# Side-chain swaps in a minibinder against a cyclic nucleotide-binding domain-containing protein

The target is a cyclic nucleotide-binding domain-containing protein.

Target sequence: MALDDDILILSSVKLFQGFTQEQLRLLAFGAETTVLQADHKLYREDDVADSAYIVVSGLITLYRELGGERVPIGTAGPGTMLSELALIADTNRLTSASAAVDSEVIRLSRKMFHRILEEYPEIAVLLHERILEEFQQMIARIEELAPRFTG

Starting binder: DLEKFKLEIEYAMRVLRVLMFLVPIIGGNEDTQEEEDKKLKEAVEKLQKFLEEFLELLKKDDDDDDD

Predicted complex (target, then binder):
Amino acid sequence: MALDDDILILSSVKLFQGFTQEQLRLLAFGAETTVLQADHKLYREDDVADSAYIVVSGLITLYRELGGERVPIGTAGPGTMLSELALIADTNRLTSASAAVDSEVIRLSRKMFHRILEEYPEIAVLLHERILEEFQQMIARIEELAPRFTG
Amino acid sequence: DLEKFKLEIEYAMRVLRVLMFLVPIIGGNEDTQEEEDKKLKEAVEKLQKFLEEFLELLKKDDDDDDD
Repeated sequence: MALDDDILILSSVKLFQGFTQEQLRLLAFGAETTVLQADHKLYREDDVADSAYIVVSGLITLYRELGGERVPIGTAGPGTMLSELALIADTNRLTSASAAVDSEVIRLSRKMFHRILEEYPEIAVLLHERILEEFQQMIARIEELAPRFTG
Repeated sequence: DLEKFKLEIEYAMRVLRVLMFLVPIIGGNEDTQEEEDKKLKEAVEKLQKFLEEFLELLKKDDDDDDD
């Protein structure tokens, strides 16, 4: 896969919006492409997460297991990023992920991403602003539902 | 949907941890930052504890988000 194709895919990811072409090139250079057969498990709930994935093609199913039963959470199609927070800080997988059909994903490691943050600390400012805005929206949604527990 | 709501809370706690990680990288004076970072970390940890306790309360309730 050509480096320019990877840069184009990465530039479409919301988390990387506002990154320069040089920064996207470094991401693309460190990226790993993996082909998944249908039903392949990409990762399991509660695994230590040291990387994120971007779906290039196909469809990834997100689920939790309760008593051996798969509880569907959602799906991820092309352009969707999985476990994006794992690029930045230590965390565990929130759900299991498996390929619903033959799929292709790009893997980005936290170790590589941290090297980019060291070289371009202005990225941390950009990410902090964006992530803080998302956090405020999430808290508002949670607070909207909170009255159910007071009535 | 209770399971999706629980996941949103768990995700929000992870977002908070990411924000805590990014604060020192954004900058600050090293001497003054140690004192302010400690106070900031304590405040954020209290918020994290609140969110975790709220999640535990949701586990005790029936599936009341399911209409």

Every structure and outcome here is a computer prediction, untested by experiment.

## Serine in place of Asp1, aspartate in place of Arg14

The binder's Asp1 has no steady partner, while Arg14 hydrogen-bonds to target Thr91 and the Asn92 backbone and touches Leu94. How is predicted binding affected by these swaps?

Positively. This mutant becomes the parent sequence, which changes only when a mutant improves on it. Asp14 rests against Thr91, and Ser1 grazes target Phe149. The contacts don't explain the gain, and either swap could be responsible.

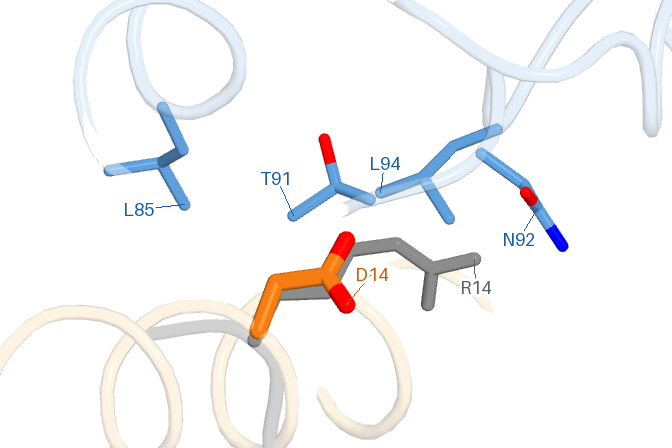
Aspartate (orange) in place of Arg14 (gray), with target Thr91, Asn92 and Leu94 (blue). Each close-up shows one of several predicted models, with close polar atoms joined by dashes; some don't hold up in repeat predictions, and the text doesn't count them.

## Serine in place of Asn29, leucine in place of Phe54, glutamate in place of Leu57

On the binder's second helix, Phe54 meets target Ala146 and Thr150, and Leu57 brushes Thr150. Its loop residue Asn29 makes no lasting contact. Could these swaps tighten the modelled hold?

Yes, a tighter hold is predicted, and all three carry forward. Leu54 keeps Ala146, and Glu57 settles against Thr150, which may prefer a polar neighbor, though no swap is tested alone.

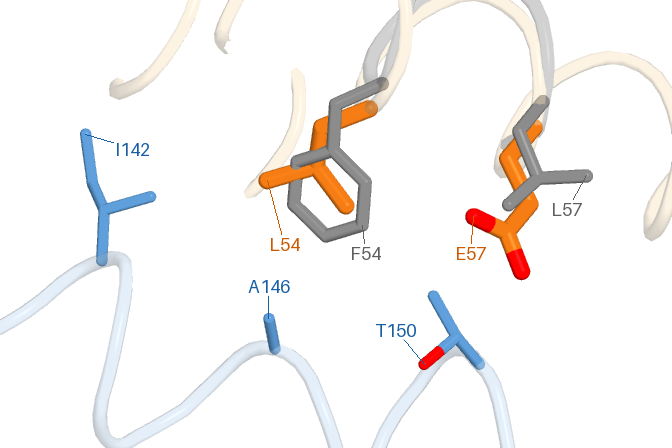
Leucine in place of Phe54 and glutamate in place of Leu57, with target Ala146 and Thr150.

## Methionine in place of Phe5, glycine in place of Ala12

On the binder's first helix, Phe5 covers target Ile142, Leu145, Ala146 and Phe149, and Ala12 meets target Met138. For predicted binding, is this mutant an upgrade or a downgrade?

A large downgrade. Met5 keeps only Leu145, and Gly12 hardly reaches the target. A flexible chain probably covers this hydrophobic patch less well than a ring.

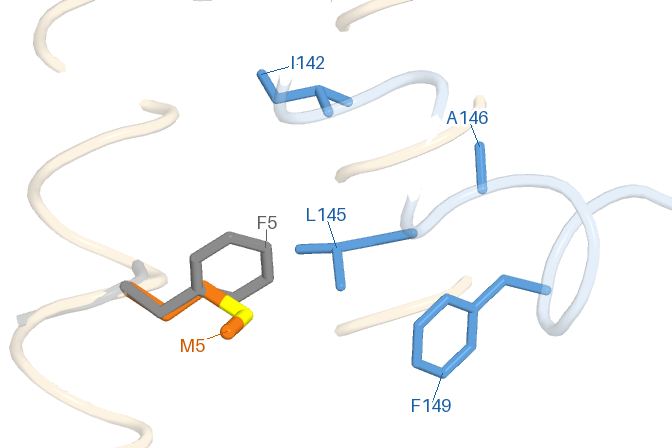
Methionine in place of Phe5, with target Ile142, Leu145, Ala146 and Phe149.

## Isoleucine in place of Leu2, valine in place of Ile25, lysine in place of Gly28

Binder Leu2 and Ile25 touch target Phe149 and Ala124 respectively; Gly28, in a binder loop, has no partner. How is computed binding affected?

It isn't, really. Both conservative swaps keep their contacts and Lys28 finds none, which likely explains the tie.

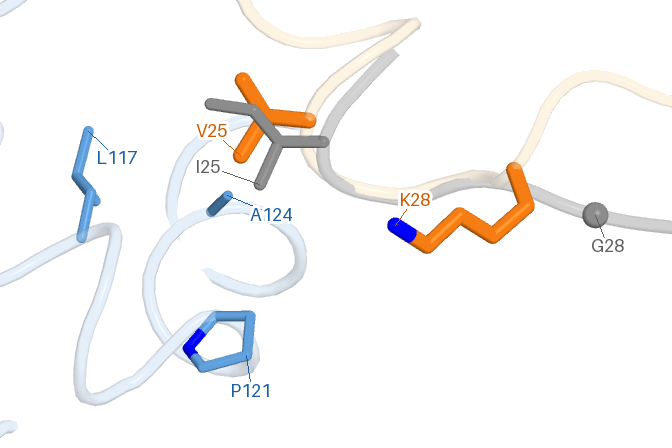
Valine in place of Ile25 and lysine in place of Gly28, with target Pro121 and Ala124.

## Glycine in place of Ala12, threonine in place of Val15, alanine in place of Val18

Binder Ala12 meets target Met138. Both valines touch target Leu85, with Val15 also reaching Phe135 and Val18 reaching Ile88. Could this mutant hold more tightly?

No, the predicted hold stays similar. Thr15 and Ala18 lose Leu85, but new contacts elsewhere may compensate. Tolerance of Gly12 here suggests that losing Phe5 drove the earlier drop.

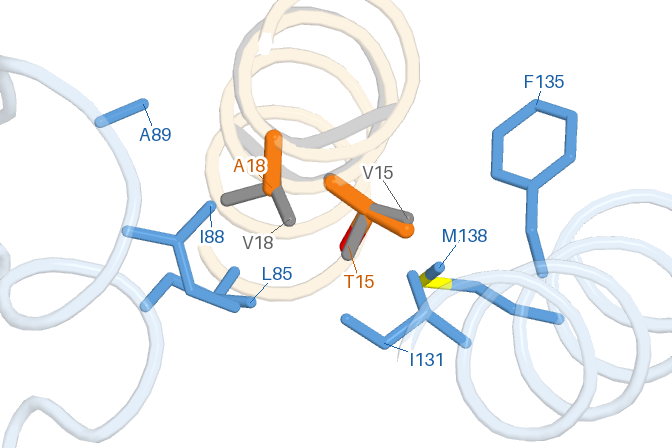
Threonine in place of Val15 and alanine in place of Val18, with target Leu85, Ile88 and Phe135.

## Tryptophan in place of Tyr11, tyrosine in place of Val18

Binder Tyr11 hydrogen-bonds to target Glu84 amid Leu85, Leu94 and Met138, while binder Val18 meets Leu85 and Ile88. Are larger side chains a predicted upgrade or downgrade?

A steep downgrade. Trp11 keeps the packing without the hydrogen bond. Tyr18 adds target Ile131, but its neighbors lose target His114 and His128. The missing bond, crowding or both may be responsible.

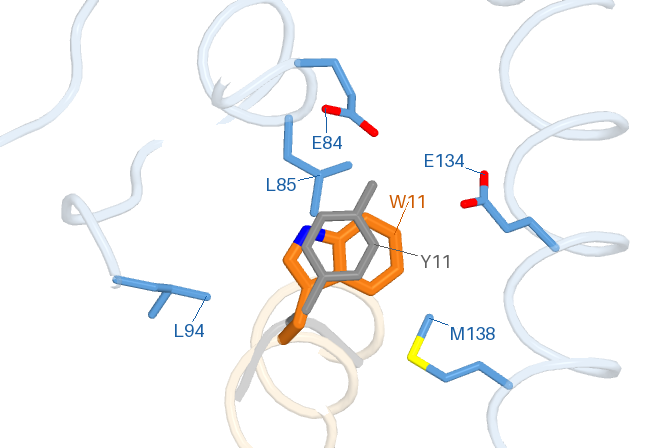
Tryptophan in place of Tyr11, with target Glu84, Leu85, Leu94 and Met138.

## Isoleucine in place of Glu8, arginine in place of Asp14, leucine in place of Lys41

Binder Glu8 forms a salt bridge with target Arg141 and touches Ile142. Binder Asp14 meets target Thr91; binder Lys41 has no partner. How does predicted binding respond?

Negatively. Ile8 keeps Ile142 but cannot pair with Arg141. Arg14 regains Leu94 and its hydrogen bond to Thr91, yet, as at the start, the arginine version fares worse, hinting that it suits this site poorly.

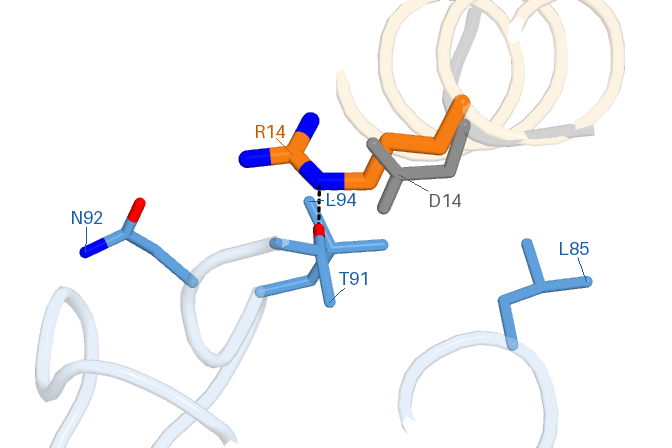
Arginine in place of Asp14, with target Thr91, Asn92 and Leu94.

## Isoleucine in place of Leu7, aspartate in place of Glu10, leucine in place of Phe21

Binder Leu7 nestles among target Arg64, Ile73, Leu94 and Thr95. Binder Glu10 salt-bridges to Arg64, and Phe21 meets target Ile88 and His114. Could these swaps tighten the hold?

No, a looser hold is predicted. Ile7 loses Thr95, Asp10 trades its bridge for Leu94, and Leu21 shifts to target Ala89. Binder Glu3 takes over the bridge, but similar chemistry apparently cannot replace the original reach and shape.

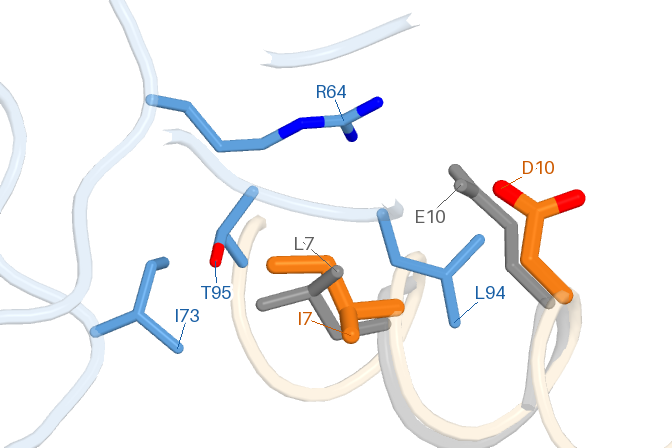
Isoleucine in place of Leu7 and aspartate in place of Glu10, with target Arg64, Ile73, Leu94 and Thr95.

## Aspartate in place of Ile9, glutamine in place of Leu22

Binder Ile9 touches target Ile142, and Leu22 sits among target Ile88, Ala124, Leu127 and His128. For computed binding, is this an upgrade or a downgrade?

A severe downgrade. The binder can no longer be placed reliably, so its contacts are unknown. Burying polar groups against these largely greasy surfaces is probably costly.

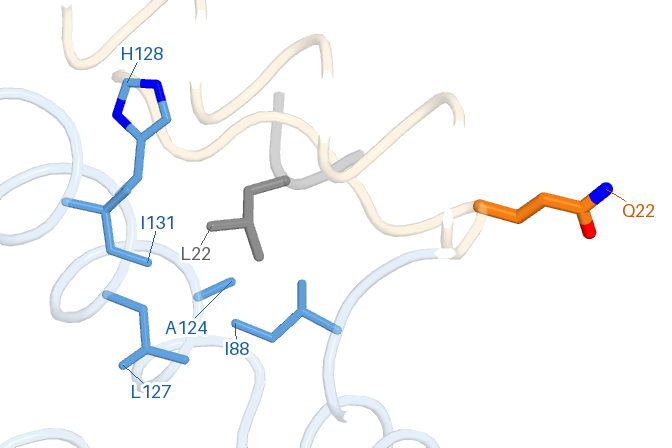
Glutamine in place of Leu22, overlaid on the parent's pose, with target Ile88, Ala124, Leu127 and His128.

## Glutamine in place of Asp14, valine in place of Asp61

Binder Asp14 rests on target Thr91, and Asp61 skims target Phe149 and Thr150. How is predicted binding affected?

Hardly at all. Gln14 adds target Leu94 and a hydrogen bond to the Asn92 backbone, while Val61 stays marginal. Lost contacts with target Val71 and Ile73 may offset the additions.

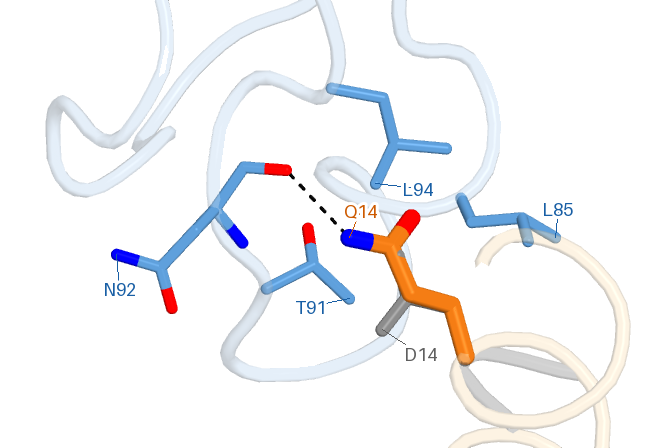
Glutamine in place of Asp14, with target Thr91, Asn92 and Leu94.

## Glutamate in place of Asp14, histidine in place of Leu19

Binder Asp14 touches target Thr91, while Leu19 lies against target His128, Ile131, Leu132 and Phe135. Could this pair give a firmer grip?

No, the modelled grip is far looser. Glu14 adds target Leu94, but His19 retains only Leu132. A polar ring in a mostly hydrophobic pocket is the likelier cause.

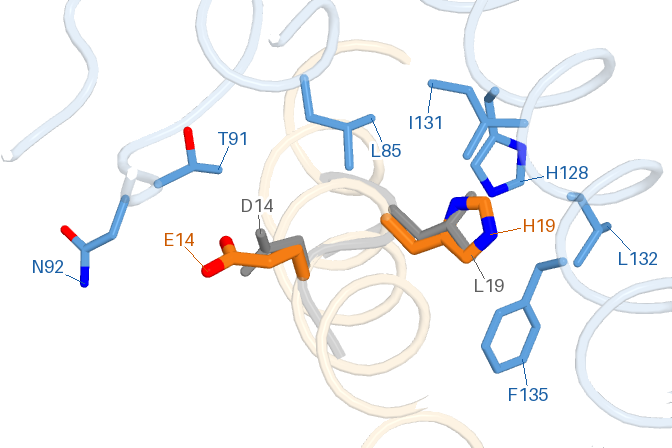
Histidine in place of Leu19 and glutamate in place of Asp14, with target Thr91, His128, Ile131, Leu132 and Phe135.

## Isoleucine in place of Phe5, alanine in place of Leu22

Binder Phe5 covers the patch around target Leu145, and Leu22 fills the one around target Leu127. Is this mutant a predicted upgrade or downgrade?

A large downgrade, with no dependable binding arrangement. Shrinking both side chains plausibly removes an anchor near each end of the helix.

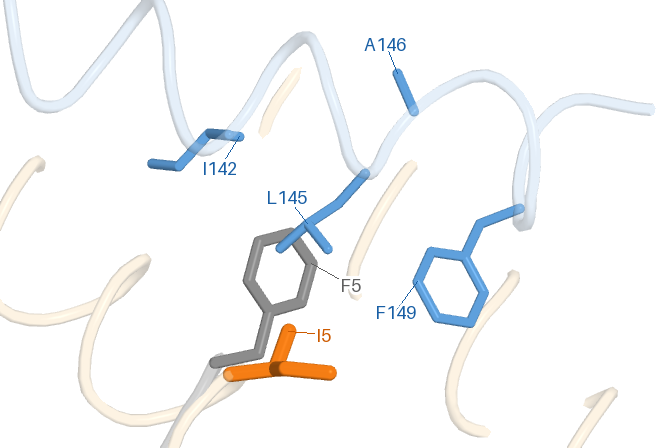
Isoleucine in place of Phe5, with target Ile142, Leu145, Ala146 and Phe149.

## Tyrosine in place of Glu3, isoleucine in place of Ala12, serine in place of Glu57

Binder Glu3 touches target Leu66 and Val71; Ala12 and Glu57 meet target Met138 and Thr150 respectively. How is expected binding affected?

Negatively. Tyr3 keeps its partners, Ser57 loses Thr150, and Ile12 adds target Phe135 and Ile142. Binder Leu2, Lys4 and Phe5 lose contacts, so added bulk may displace the start of the helix.

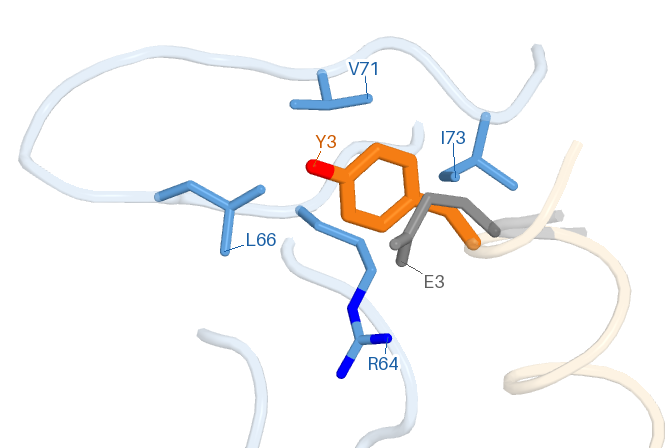
Tyrosine in place of Glu3, with target Leu66 and Val71.

## Methionine in place of Ile26, glutamine in place of Leu47

Binder Ile26 meets target Ala124, Val125 and His128, and Leu47 touches target Phe135. Could these swaps tighten the hold?

Yes, the predicted hold is tighter, and both join the parent sequence. Each keeps its partners, while binder Phe50 and Leu51 gain target Ile139 and Phe135 respectively. The second helix may sit more snugly, though neither swap is isolated.

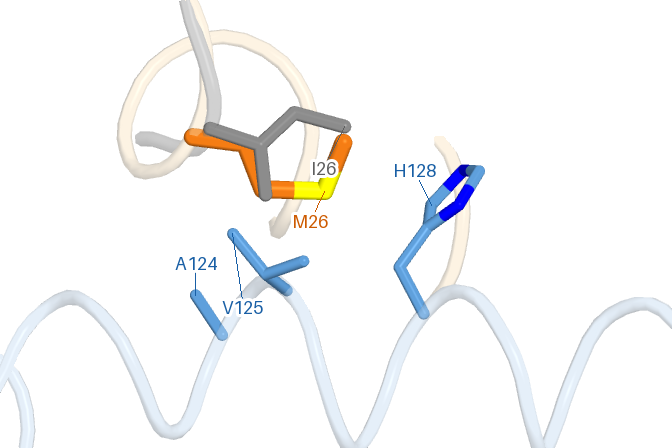
Methionine in place of Ile26, with target Ala124, Val125 and His128.

## Isoleucine in place of Leu2, leucine in place of Asp31

The binder's Asp31 has no steady partner, and its Leu2 leans on target Phe149. Is this a predicted upgrade or downgrade?

A downgrade. Ile2 keeps Phe149 and Leu31 stays unengaged, but binder Leu51 loses target Phe135. Ile2 was tolerated earlier, so Leu31 may be disturbing the second helix.

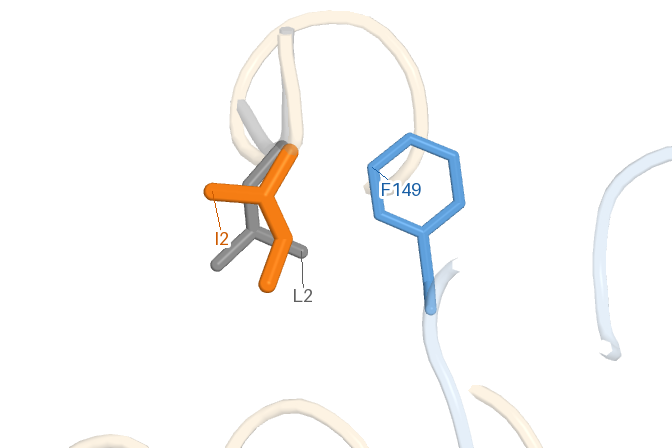
Isoleucine in place of Leu2, with target Phe149.

## Leucine in place of Glu8, lysine in place of Glu52

Binder Glu8 pairs with target Arg141 and touches Ile142; binder Glu52 has no partner. How does computed binding change?

It doesn't, really. Leu8 lies against target Met138 and Ile142, and Lys52 stays free. Hydrophobic contact may make up for the lost salt bridge.

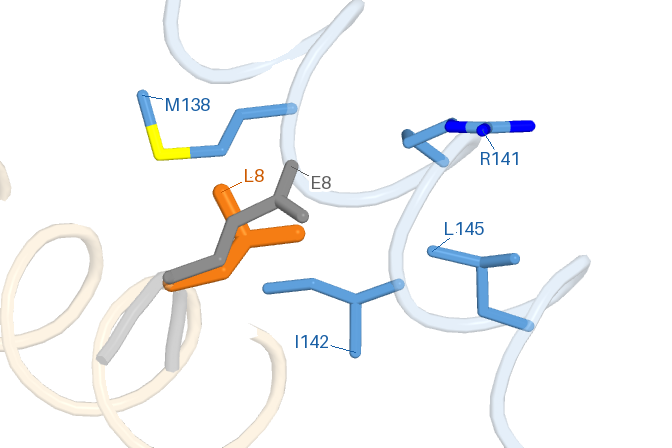
Leucine in place of Glu8, with target Met138, Arg141 and Ile142.

## Lysine in place of Arg17, leucine in place of Val44

Binder Arg17 brushes target Ala89 and Asp90, and binder Val44 makes no lasting contact. Could these swaps strengthen the hold?

No, the predicted hold stays similar. Lys17 skims the same loop and Leu44 grazes target Leu132 and Phe135, probably too lightly to matter.

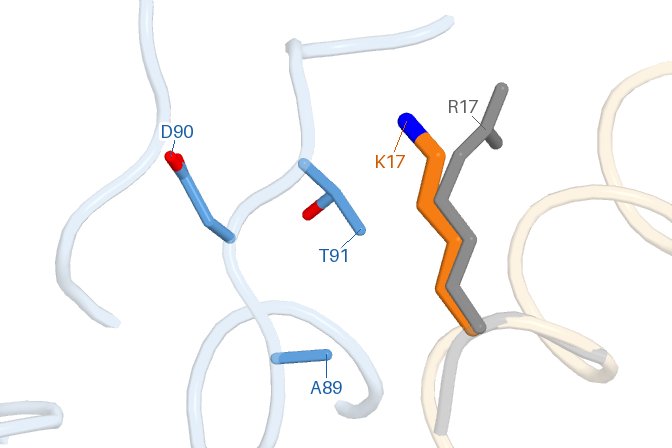
Lysine in place of Arg17, with target Ala89, Asp90 and Thr91.

## What this target wants from a binder

The best design carries Ser1, Asp14, Met26, Ser29, Gln47, Leu54 and Glu57. Its predicted binding is far better than the starting binder's, and its interface is modelled with confidence.

Final binder: SLEKFKLEIEYAMDVLRVLMFLVPIMGGSEDTQEEEDKKLKEAVEKQQKFLEELLEELKKDDDDDDD

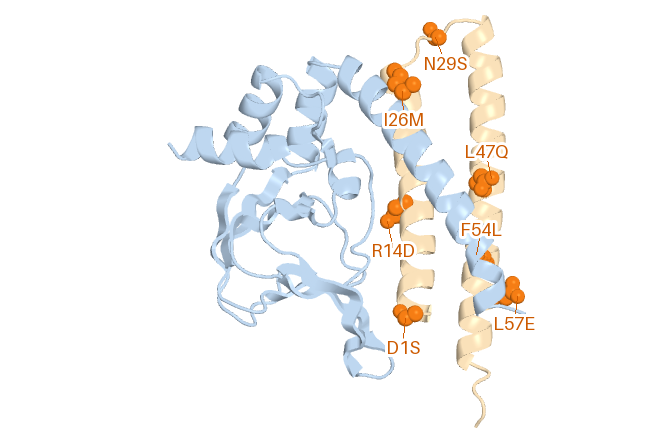
The final complex, with the target pale blue, the binder pale orange and changed side chains as orange spheres.

The predictions favor a hydrophobic stripe along the binder's first helix: an aromatic ring at position 5 against target Ile142, Leu145 and Phe149, and leucines at 19 and 22 near target His128. They also favor binder Tyr11 bonded to target Glu84, and keeping binder Leu7, Glu10 and Phe21. The second helix adds support along the target from Phe135 to Thr150. Because the swaps come in groups, these individual roles are inferences.

Binder position 14 appears to suit aspartate or glutamine, position 8 accepts glutamate or leucine, and positions 12, 18 and 25 tolerate smaller residues. The predictions argue against shrinking the hydrophobic anchors, putting polar groups at 9, 19 or 22, and adding bulk at 11, 12 or 18.